# Antibody replacements at the surface of a VOC family protein

The target is a VOC family protein from Candidatus Lokiarchaeota archaeon.

Target sequence: MAQTIPYLIIKGGAKKAIKLYKSIFGAKLISHMPFDKIFGKENGFPKDFDYENSTMHSHIEIDGAPIYLSDDLSYGDENIRRGVGRVDIMLGIDSKERFDEIWNNVNNRRGFKIIMPAEKTFWGSWYCRFMDSKKVGWQVNYEIPQK

Starting antibody Fv, numbered sequentially along each chain: VH: QVQLVQSGAEVKKPGSSVKVSCKASGGTFSKSVIGWVRQAPGQGLEWVGSVVVSLGKTNYARKFQGRVTITADKSSNIAYMELTSLRFEDTAVYYCARALVIEAPLYKYYSASQMDVWGQGTTVTVSS VL: QSALTQPPSASGSPGQSVTISCTGTYNDDGYFSSISWYQQHAGKVPKLMIFENDFQASGVPDRFSGSKSGNTASLTVSGLQAEDEADYYCSSYLSRPVTWVFGGGTKLTVL

Backbone model:
Amino acid sequence: MAQTIPYLIIKGGAKKAIKLYKSIFGAKLISHMPFDKIFGKENGFPKDFDYENSTMHSHIEIDGAPIYLSDDLSYGDENIRRGVGRVDIMLGIDSKERFDEIWNNVNNRRGFKIIMPAEKTFWGSWYCRFMDSKKVGWQVNYEIPQK
Amino acid sequence: QVQLVQSGAEVKKPGSSVKVSCKASGGTFSKSVIGWVRQAPGQGLEWVGSVVVSLGKTNYARKFQGRVTITADKSSNIAYMELTSLRFEDTAVYYCARALVIEAPLYKYYSASQMDVWGQGTTVTVSS
Amino acid sequence: QSALTQPPSASGSPGQSVTISCTGTYNDDGYFSSISWYQQHAGKVPKLMIFENDFQASGVPDRFSGSKSGNTASLTVSGLQAEDEADYYCSSYLSRPVTWVFGGGTKLTVL
């Protein structure tokens, strides 16, 4: 029941990457959400930000295998390698006990960087995001069962 | 693969109420927004309201505020729309439609998207 | 009155291209930034054709394409075929709160 999903954080536009992956892999677009102007204003986005070609989150499938994508907004500088994005491993787990075990092992561990501390999201998941001591990005998600 | 099946046609008198059901199968109901859209004879599509199933959060078009109640029963995968104080102009086909909730965990944000699955429609006729 | 304005009708001959416009009265926020297009044949349920301005829904032929520039979205049907005769609705949504609005619809006639 647990699964891993690659989460691509694309420099140079995730929307363009989705179209490329449709071309070479026959990727099926399941969902796509751009950044909107309300979010952009609240988060200090440039006035000339290209909302219509942005990707806050997207879900594609290649032969039934899920892949998630977002724009890499943290790379606006000349020091970023051209065309190289980053991949987090999104771990979907099926129990709160496992989520708590993982979080307890990660929180305060030397060499780890907590990007988003564990919290219950308003849409019904427990979620955290971190980078481990080997520079691997992780997202851990437990969807609270619906009755 | 996802299907929405609605309850059957209703004939109602003015001033009464109608409750239309929408049963989802073949998908994740709890990850959906169920919207209700009506179409009066010879008219266009009109959004009535919606429910974010996981949260029970509803939003209604201003025109229907106070007369409509939309609910979702997660255990049965059924959404309901109840419209009260029926008028002749409420005669329409009422559709339920599903939009997926899109969660953006990197930004602590969510939205919905397009209505990609539609029920077959329920004809509600208001006549004396 | 709809916040999304469509021409009430459009027509074309088989093999031609037809463009249906959808013009919003608001030009920022989430209200007019995520346009979908629905096809409805007489007596049938609506079918999603285009979402997020220019993405085709699953199973929709490539001859259906969408675009958006400023406050105007467009649905283009190229290589027009008899079965394309239907009503076409544009729709937009707001993310806060999550709401939908529909255009008045355009009847496409294939001559």
């Amino acid at each position: 029941m647990a699964q891993t999903i690659p989460y691509l954080i694309i420099k140079g536009g995730a929307k363009k990457a989705i179209k490329l992956y449709k071309s070479i892999f026959g990727a099926k677009l399941i969902s796509h959400m751009p950044f909107d102007k309300i979010f952009g204003k609240e988060n200090g986005f440039p006035k000339d930000f290209d909302y219509e070609n942005s990707t806050m989150h997207s879900h594609i499938e290649i032969d039934g295998a899920p892949i998630y994508l977002s724009d890499d907004l943290s790379y606006g500088d000349e020091n970023i390698r051209r065309g190289v994005g980053r991949v987090d491993i999104m771990l979907g787990i099926d129990s709160k006990e496992r989520f708590d075990e993982i979080w307890n092992n990660v929180n305060n561990r030397r060499g780890f960087k907590i990007i988003m501390p564990a919290e219950k999201t308003f849409w019904g998941s427990w979620y955290c995001r971190f980078m481990d001591s080997k520079k691997v990005g992780w997202q851990v998600n437990y969807e609270i069962p619906q009755k | 693969q996802v299907q929405l099946v609605q309850s059957g046609a209703e004939v109602k008198k003015p001033g009464s109420s109608v409750k239309v059901s929408c049963k989802a199968s073949g998908g994740t109901f709890s990850k959906s927004v169920i919207g209700w859209v009506r179409q009066a004879p010879g008219q266009g599509l009109e959004w009535v309201g919606s429910v974010v199933v996981s949260l029970g959060k509803t939003n209604y078009a201003r025109k229907f505020q106070g007369r409509v109640t939309i609910t979702a029963d997660k255990s049965s995968n059924i959404a309901y729309m109840e419209l009260t104080s029926l008028r002749f102009e409420d005669t329409a086909v009422y559709y339920c439609a599903r939009a997926l909730v899109i969660e953006a965990p990197l930004y602590k944000y969510y939205s919905a998207s397009q209505m990609d699955v539609w029920g077959q429609g329920t004809t509600v006729t208001v006549s004396s | 009155q709809s916040a999304l304005t469509q021409p009430p009708s459009a027509s074309g001959s088989p093999g031609q291209s037809v463009t249906i416009s959808c013009t919003g009265t608001y030009n920022d926020d989430g209200y007019f930034s995520s346009i979908s297009w629905y096809q409805q044949h007489a007596g049938k349920v609506p079918k999603l054709m285009i979402f997020e301005n220019d993405f085709q829904a699953s199973g929709v032929p490539d001859r259906f394409s969408g675009s958006k520039s400023g406050n105007t979205a467009s649905l283009t049907v190229s290589g027009l075929q008899a079965e394309d005769e239907a009503d076409y609705y544009c729709s937009s949504y707001l993310s806060r709160p999550v709401t939908w609005v529909f255009g008045g619809g355009t009847k496409l006639t294939v001559l």

All structures and outcomes here come from computational prediction and scoring of the interface, not from measurement.

## The heavy CDR3 loop and its neighbours

The first mutant puts proline in place of heavy Glu103 and tyrosine in place of light Phe32. The glutamate lies against target Trp123 and hydrogen-bonds to it, while the phenylalanine has no consistent partner. The pair is predicted to be damaging, so the starting design remains the template, the best design so far. The mutant cannot be placed reliably on the target. Proline lacks a hydrogen-bonding side chain and restricts the backbone, but either replacement could be responsible.

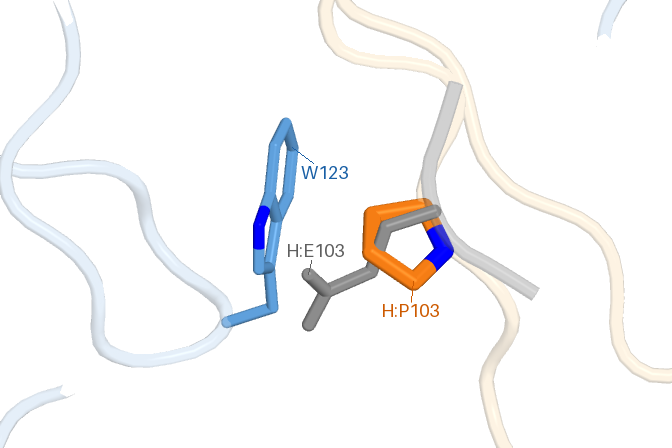
Proline (orange) in place of heavy Glu103 (gray), with target Trp123 (blue). The close-ups each come from a single predicted structure, whose polar contacts are dashed; a bond that most other predictions lack is treated as absent in the text.

Next come valine in place of heavy Ile102 and glutamate in place of heavy Tyr109. The isoleucine touches target Ser31, Met33 and His57; the tyrosine meets target Met33, Phe39 and Met56 and hydrogen-bonds to Asp36. By the score, this mutant is about level with the template, which stays. Valine keeps only target Ser31, and glutamate keeps Phe39 and Met56, suggesting that the lost contacts are dispensable here.

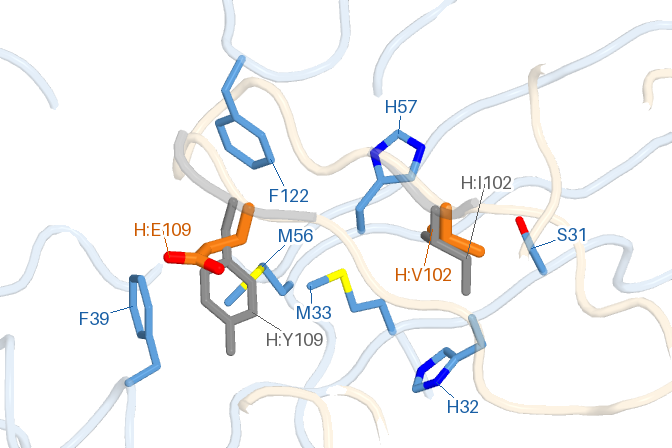
Glutamate in place of heavy Tyr109 and valine in place of heavy Ile102, with target Ser31, Met33, Phe39, Met56 and His57.

Lysine in place of heavy Leu55 is paired with leucine in place of heavy Ala104. The original residues rest on target Phe122 and Met56, respectively. The result is far inferior by the score, and no dependable binding arrangement emerges. Leucine may crowd a space suited to alanine, or lysine may bring an unwelcome charge to an aromatic contact.

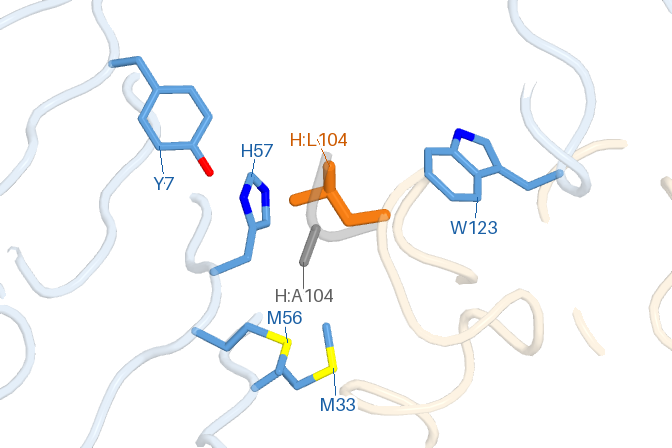
Leucine in place of heavy Ala104, laid onto the template's pose, with target Tyr7, Met33, Met56, His57 and Trp123.

Another mutant carries leucine in place of both heavy Tyr107 and light Phe51. The tyrosine sits against target Phe35, Phe39 and Met56, and the framework phenylalanine against target Leu29. This combination is predicted to be damaging. Its position on the target is uncertain, but leucine plausibly fills the cluster of phenylalanines and methionine less well than a broad tyrosine ring.

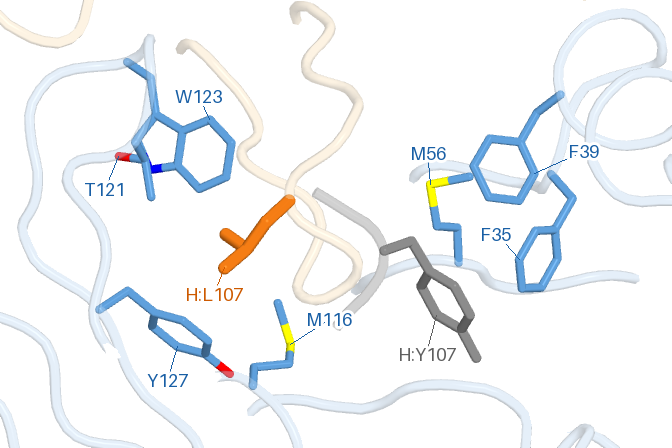
Leucine in place of heavy Tyr107, laid onto the template's pose, with target residues including Phe35, Phe39 and Met56.

Glutamine in place of heavy Glu103, the partner of target Trp123, comes with valine in place of heavy Tyr109, which contacts target Met33, Asp36, Phe39 and Met56. The pair is predicted to be tolerated, leaving the template unchanged. Glutamine preserves the packing and hydrogen bond with target Trp123, so a negative charge seems unnecessary there. Valine retains target Phe39 and Met56. Among several shifts elsewhere, light Asp29 gains a salt bridge to target Lys41.

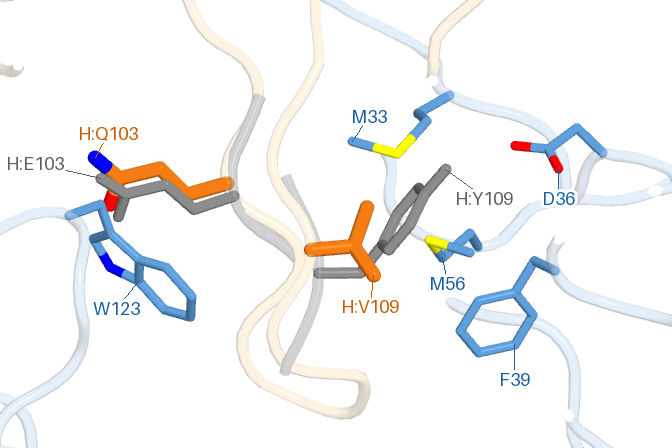
Valine in place of heavy Tyr109 and glutamine in place of heavy Glu103, with target Met33, Asp36, Phe39, Met56 and Trp123.

## Along the target from Leu29 to Glu42

Leucine in place of light Phe51 now accompanies histidine in place of light Glu52. The phenylalanine touches target Leu29, and the glutamate target His32 and Pro34. The score is essentially unmoved, and neither replacement is kept. Leucine only grazes target Leu29, but histidine lies against target His32, hydrogen-bonds to that residue's backbone and uses its own backbone to bond with target Lys15. Light Phe55 also gains target Ile18 and Lys19. These additions may offset the missing ring.

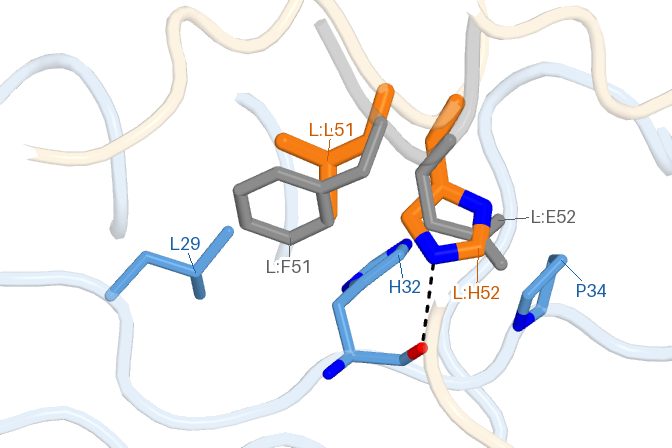
Histidine in place of light Glu52 and leucine in place of light Phe51, with target Leu29, His32 and Pro34.

The next mutant has proline in place of heavy Ile102 and phenylalanine in place of heavy Tyr110. The isoleucine covers target Ser31, Met33 and His57, while the tyrosine leans on target Phe122. Together they are predicted to be severely damaging, and the modelled complex is too uncertain to read. Since phenylalanine removes only a hydroxyl, distortion of the loop by proline is the likelier cause, though it is not tested alone.

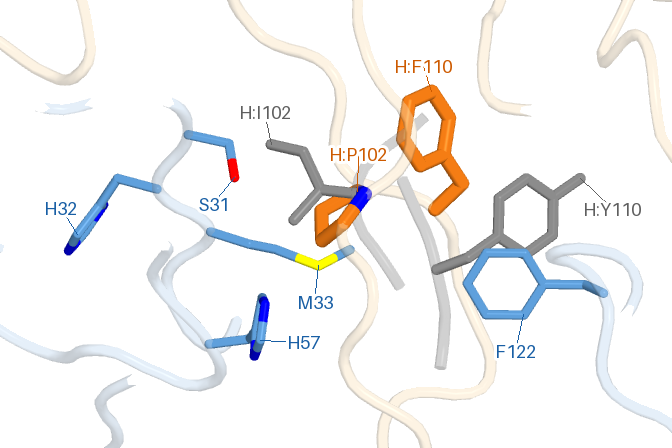
Proline in place of heavy Ile102 and phenylalanine in place of heavy Tyr110, with target Ser31, His32, Met33, His57 and Phe122.

Glycine in place of light Ser34 is combined with lysine in place of light Arg96. The serine has no lasting target contact; the arginine touches target Ile38 and forms a salt bridge with Glu42. This mutant is neither superior nor inferior by the score, so the template stands. Neither new residue engages the target steadily, and light Ser95 loses its hydrogen bond to target Asp36. The contacts do not explain why these losses cost so little.

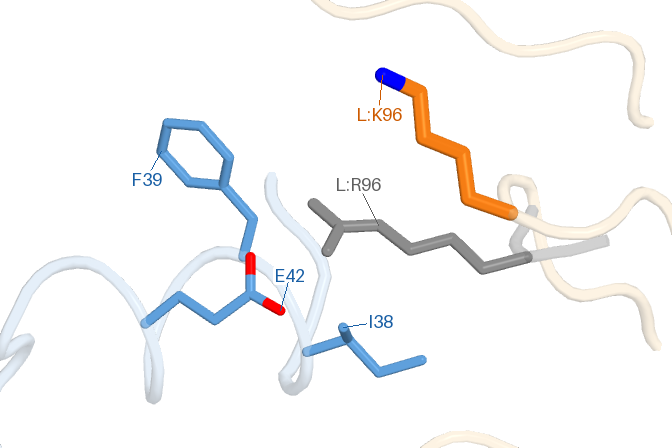
Lysine in place of light Arg96, with target Ile38, Phe39 and Glu42.

## Around target Phe39 and Met56

Tryptophan in place of heavy Tyr109 comes with glutamate in place of light Phe55. The tyrosine contacts target Met33, Asp36, Phe39 and Met56, and the phenylalanine target Lys15, Leu29 and His32. The mutant is superior by the score, and both replacements enter the template. Tryptophan keeps target Phe39 and Met56 without the hydrogen bond to Asp36. Glutamate still touches target Leu29 and adds a salt bridge to Lys22.

Elsewhere, heavy Leu55 reaches target Trp123 and light Asp28 pairs with target Lys37, while light Asp54 loses its bridge to target Lys15. An acid may suit the lysine-rich surface facing light position 55, but its share of the gain cannot be separated from tryptophan's.

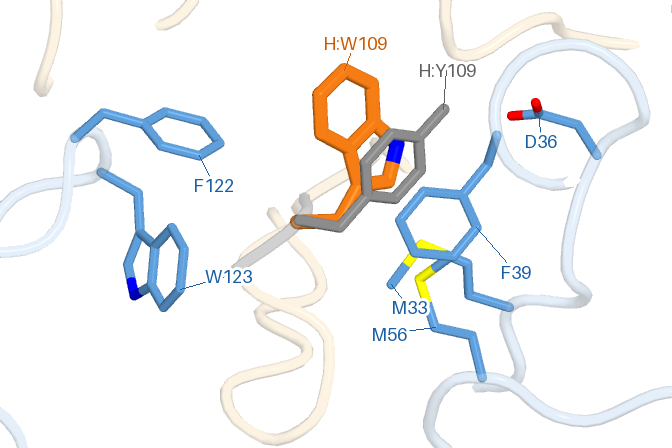
Tryptophan in place of heavy Tyr109, with target Met33, Asp36, Phe39, Met56, Phe122 and Trp123.

This template receives asparagine in place of heavy Tyr107 and glutamine in place of light Arg96. Here the tyrosine meets target Phe35, Phe39 and Met56 and hydrogen-bonds to the backbone of Asp71; the arginine engages target Ile38 and Glu42. The prediction is that the pair is strongly damaging. Asparagine retains only target Phe39 and Met56, while glutamine brushes target Ile38 and makes no salt bridge. The bridge from light Asp28 also disappears. Because losing the arginine's contacts is tolerated in the earlier lysine mutant, the missing tyrosine is the stronger suspect.

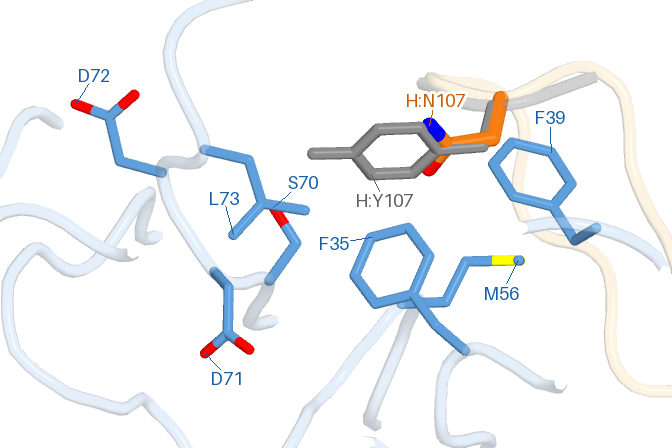
Asparagine in place of heavy Tyr107, with target Phe35, Phe39, Met56, Asp71 and Leu73.

Leucine in place of heavy Tyr107 is next joined by arginine in place of heavy Tyr110. The first tyrosine occupies the cluster around target Phe39, and the second touches target Phe122. By the score the mutant is far inferior, with no trustworthy placement on the target. Losing the ring and hydroxyl at heavy 107 probably hurts, and a charge beside target Phe122 may add to the cost.

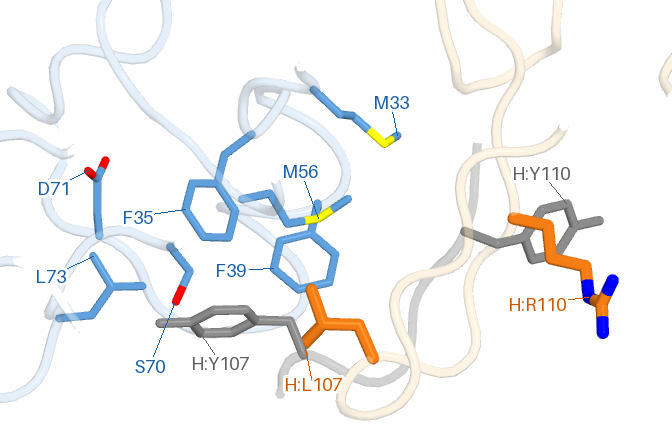
Leucine in place of heavy Tyr107 and arginine in place of heavy Tyr110, with target Met33, Phe35, Phe39, Met56 and Asp71.

## The target Trp123 region and the light-chain flank

Leucine in place of heavy Pro105 is tried with threonine in place of heavy Ser111. The proline rests on target Tyr127, and the serine on target Met33. These replacements are predicted to be damaging. Leucine reaches target Met90 and Trp123 as well as Tyr127, and threonine keeps Met33. However, heavy Leu55 loses target Trp123, heavy Leu106 loses target Ile9, and the backbone of heavy Glu103 loses a hydrogen bond to target His57. Extra local packing may come at the expense of the whole loop's fit.

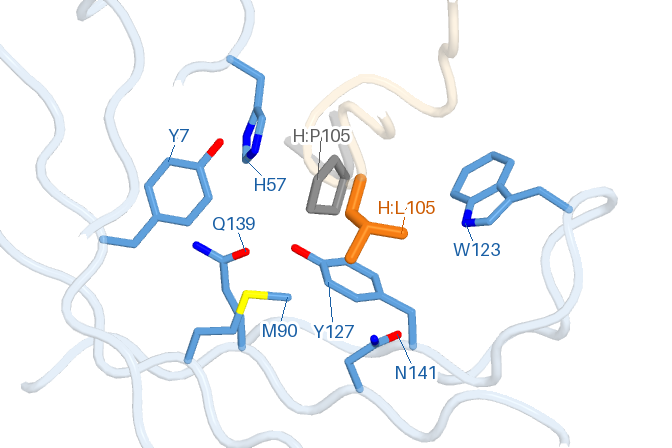
Leucine in place of heavy Pro105, with target Tyr7, His57, Met90, Trp123 and Tyr127.

Another mutant has glycine in place of heavy Lys108 and the original phenylalanine in place of light Glu55. The lysine touches target Met116 and pairs with Glu119; the glutamate touches target Leu29 and pairs with Lys22. It is inferior to the template by the score. Glycine only skims target Phe122 and Trp123, and phenylalanine returns to target Lys15, Leu29 and His32. Light Asp54 gains bridges to target Lys15 and Lys19, but those from both replaced residues and light Asp28 are gone. These losses, or a more flexible loop, could explain the decline.

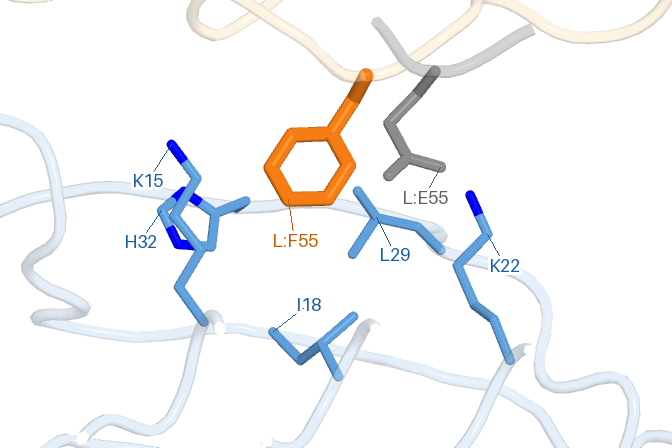
Phenylalanine in place of light Glu55, with target Lys15, Ile18, Lys22, Leu29 and His32.

Isoleucine in place of heavy Tyr110 is paired with tyrosine in place of light Ser33. The old tyrosine lies on target Phe122, while the serine scarcely reaches target Pro34. The pair is predicted to be advantageous, and both replacements are kept. Isoleucine contacts target Phe122 and Trp123, and the new tyrosine spreads across target Pro34, Tyr51 and Glu52. Heavy Leu55 loses target Trp123, and light Glu52 loses a hydrogen bond to target His32. Broader packing at either new side chain may outweigh these losses.

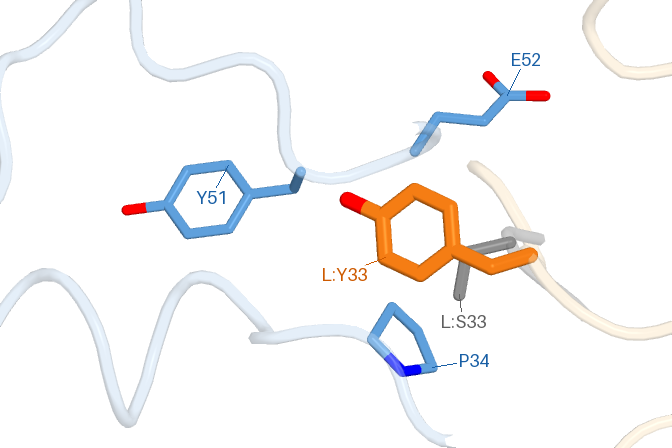
Tyrosine in place of light Ser33, with target Pro34, Tyr51 and Glu52.

## The whole interface

The best design overall carries heavy Trp109 and Ile110 with light Tyr33 and Glu55. It is far superior to the start by the score, although its interface is predicted with only moderate confidence.

Final sequence: VH: QVQLVQSGAEVKKPGSSVKVSCKASGGTFSKSVIGWVRQAPGQGLEWVGSVVVSLGKTNYARKFQGRVTITADKSSNIAYMELTSLRFEDTAVYYCARALVIEAPLYKWISASQMDVWGQGTTVTVSS VL: QSALTQPPSASGSPGQSVTISCTGTYNDDGYFYSISWYQQHAGKVPKLMIFENDEQASGVPDRFSGSKSGNTASLTVSGLQAEDEADYYCSSYLSRPVTWVFGGGTKLTVL

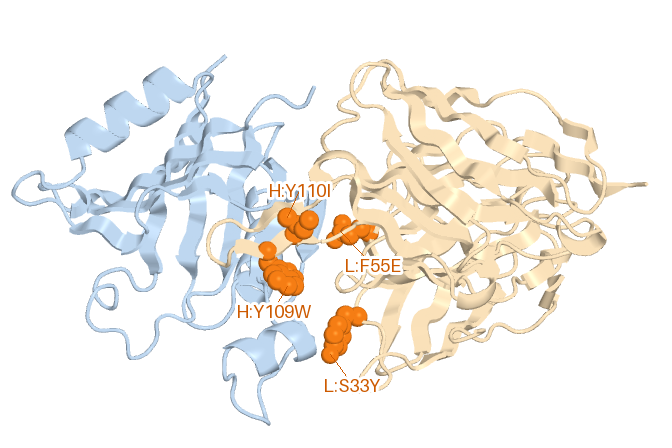
The final complex, with the target pale blue, the antibody pale orange and side chains that differ from the start as orange spheres.

The predictions favor an interface carried by heavy CDR3, though paired replacements make each preference an inference. Heavy 107 appears best as tyrosine, with its ring against target Phe35, Phe39 and Met56 and hydrogen bonds to the backbone of Asp71 and Leu73. Heavy 110 suits a hydrophobic side chain such as isoleucine beside target Phe122 and Trp123. Heavy 103 accepts glutamate or glutamine as a hydrogen-bonding partner for target Trp123, and heavy 109 is permissive, with tryptophan in the best design. On the light chain, the favored combination has an aromatic ring at 33 over target Pro34 and Tyr51, and an acid at 55 facing target Lys22.

The predictions argue against proline at heavy 102 or 103, leucine at heavy 104 or 105, a smaller residue at heavy 107, and removal of heavy Lys108 from its partner, target Glu119. Positive charges at heavy 55 and 110, beside target Phe122, also appear only in inferior mutants. Added packing seems to help most when the rest of heavy CDR3 keeps its fit.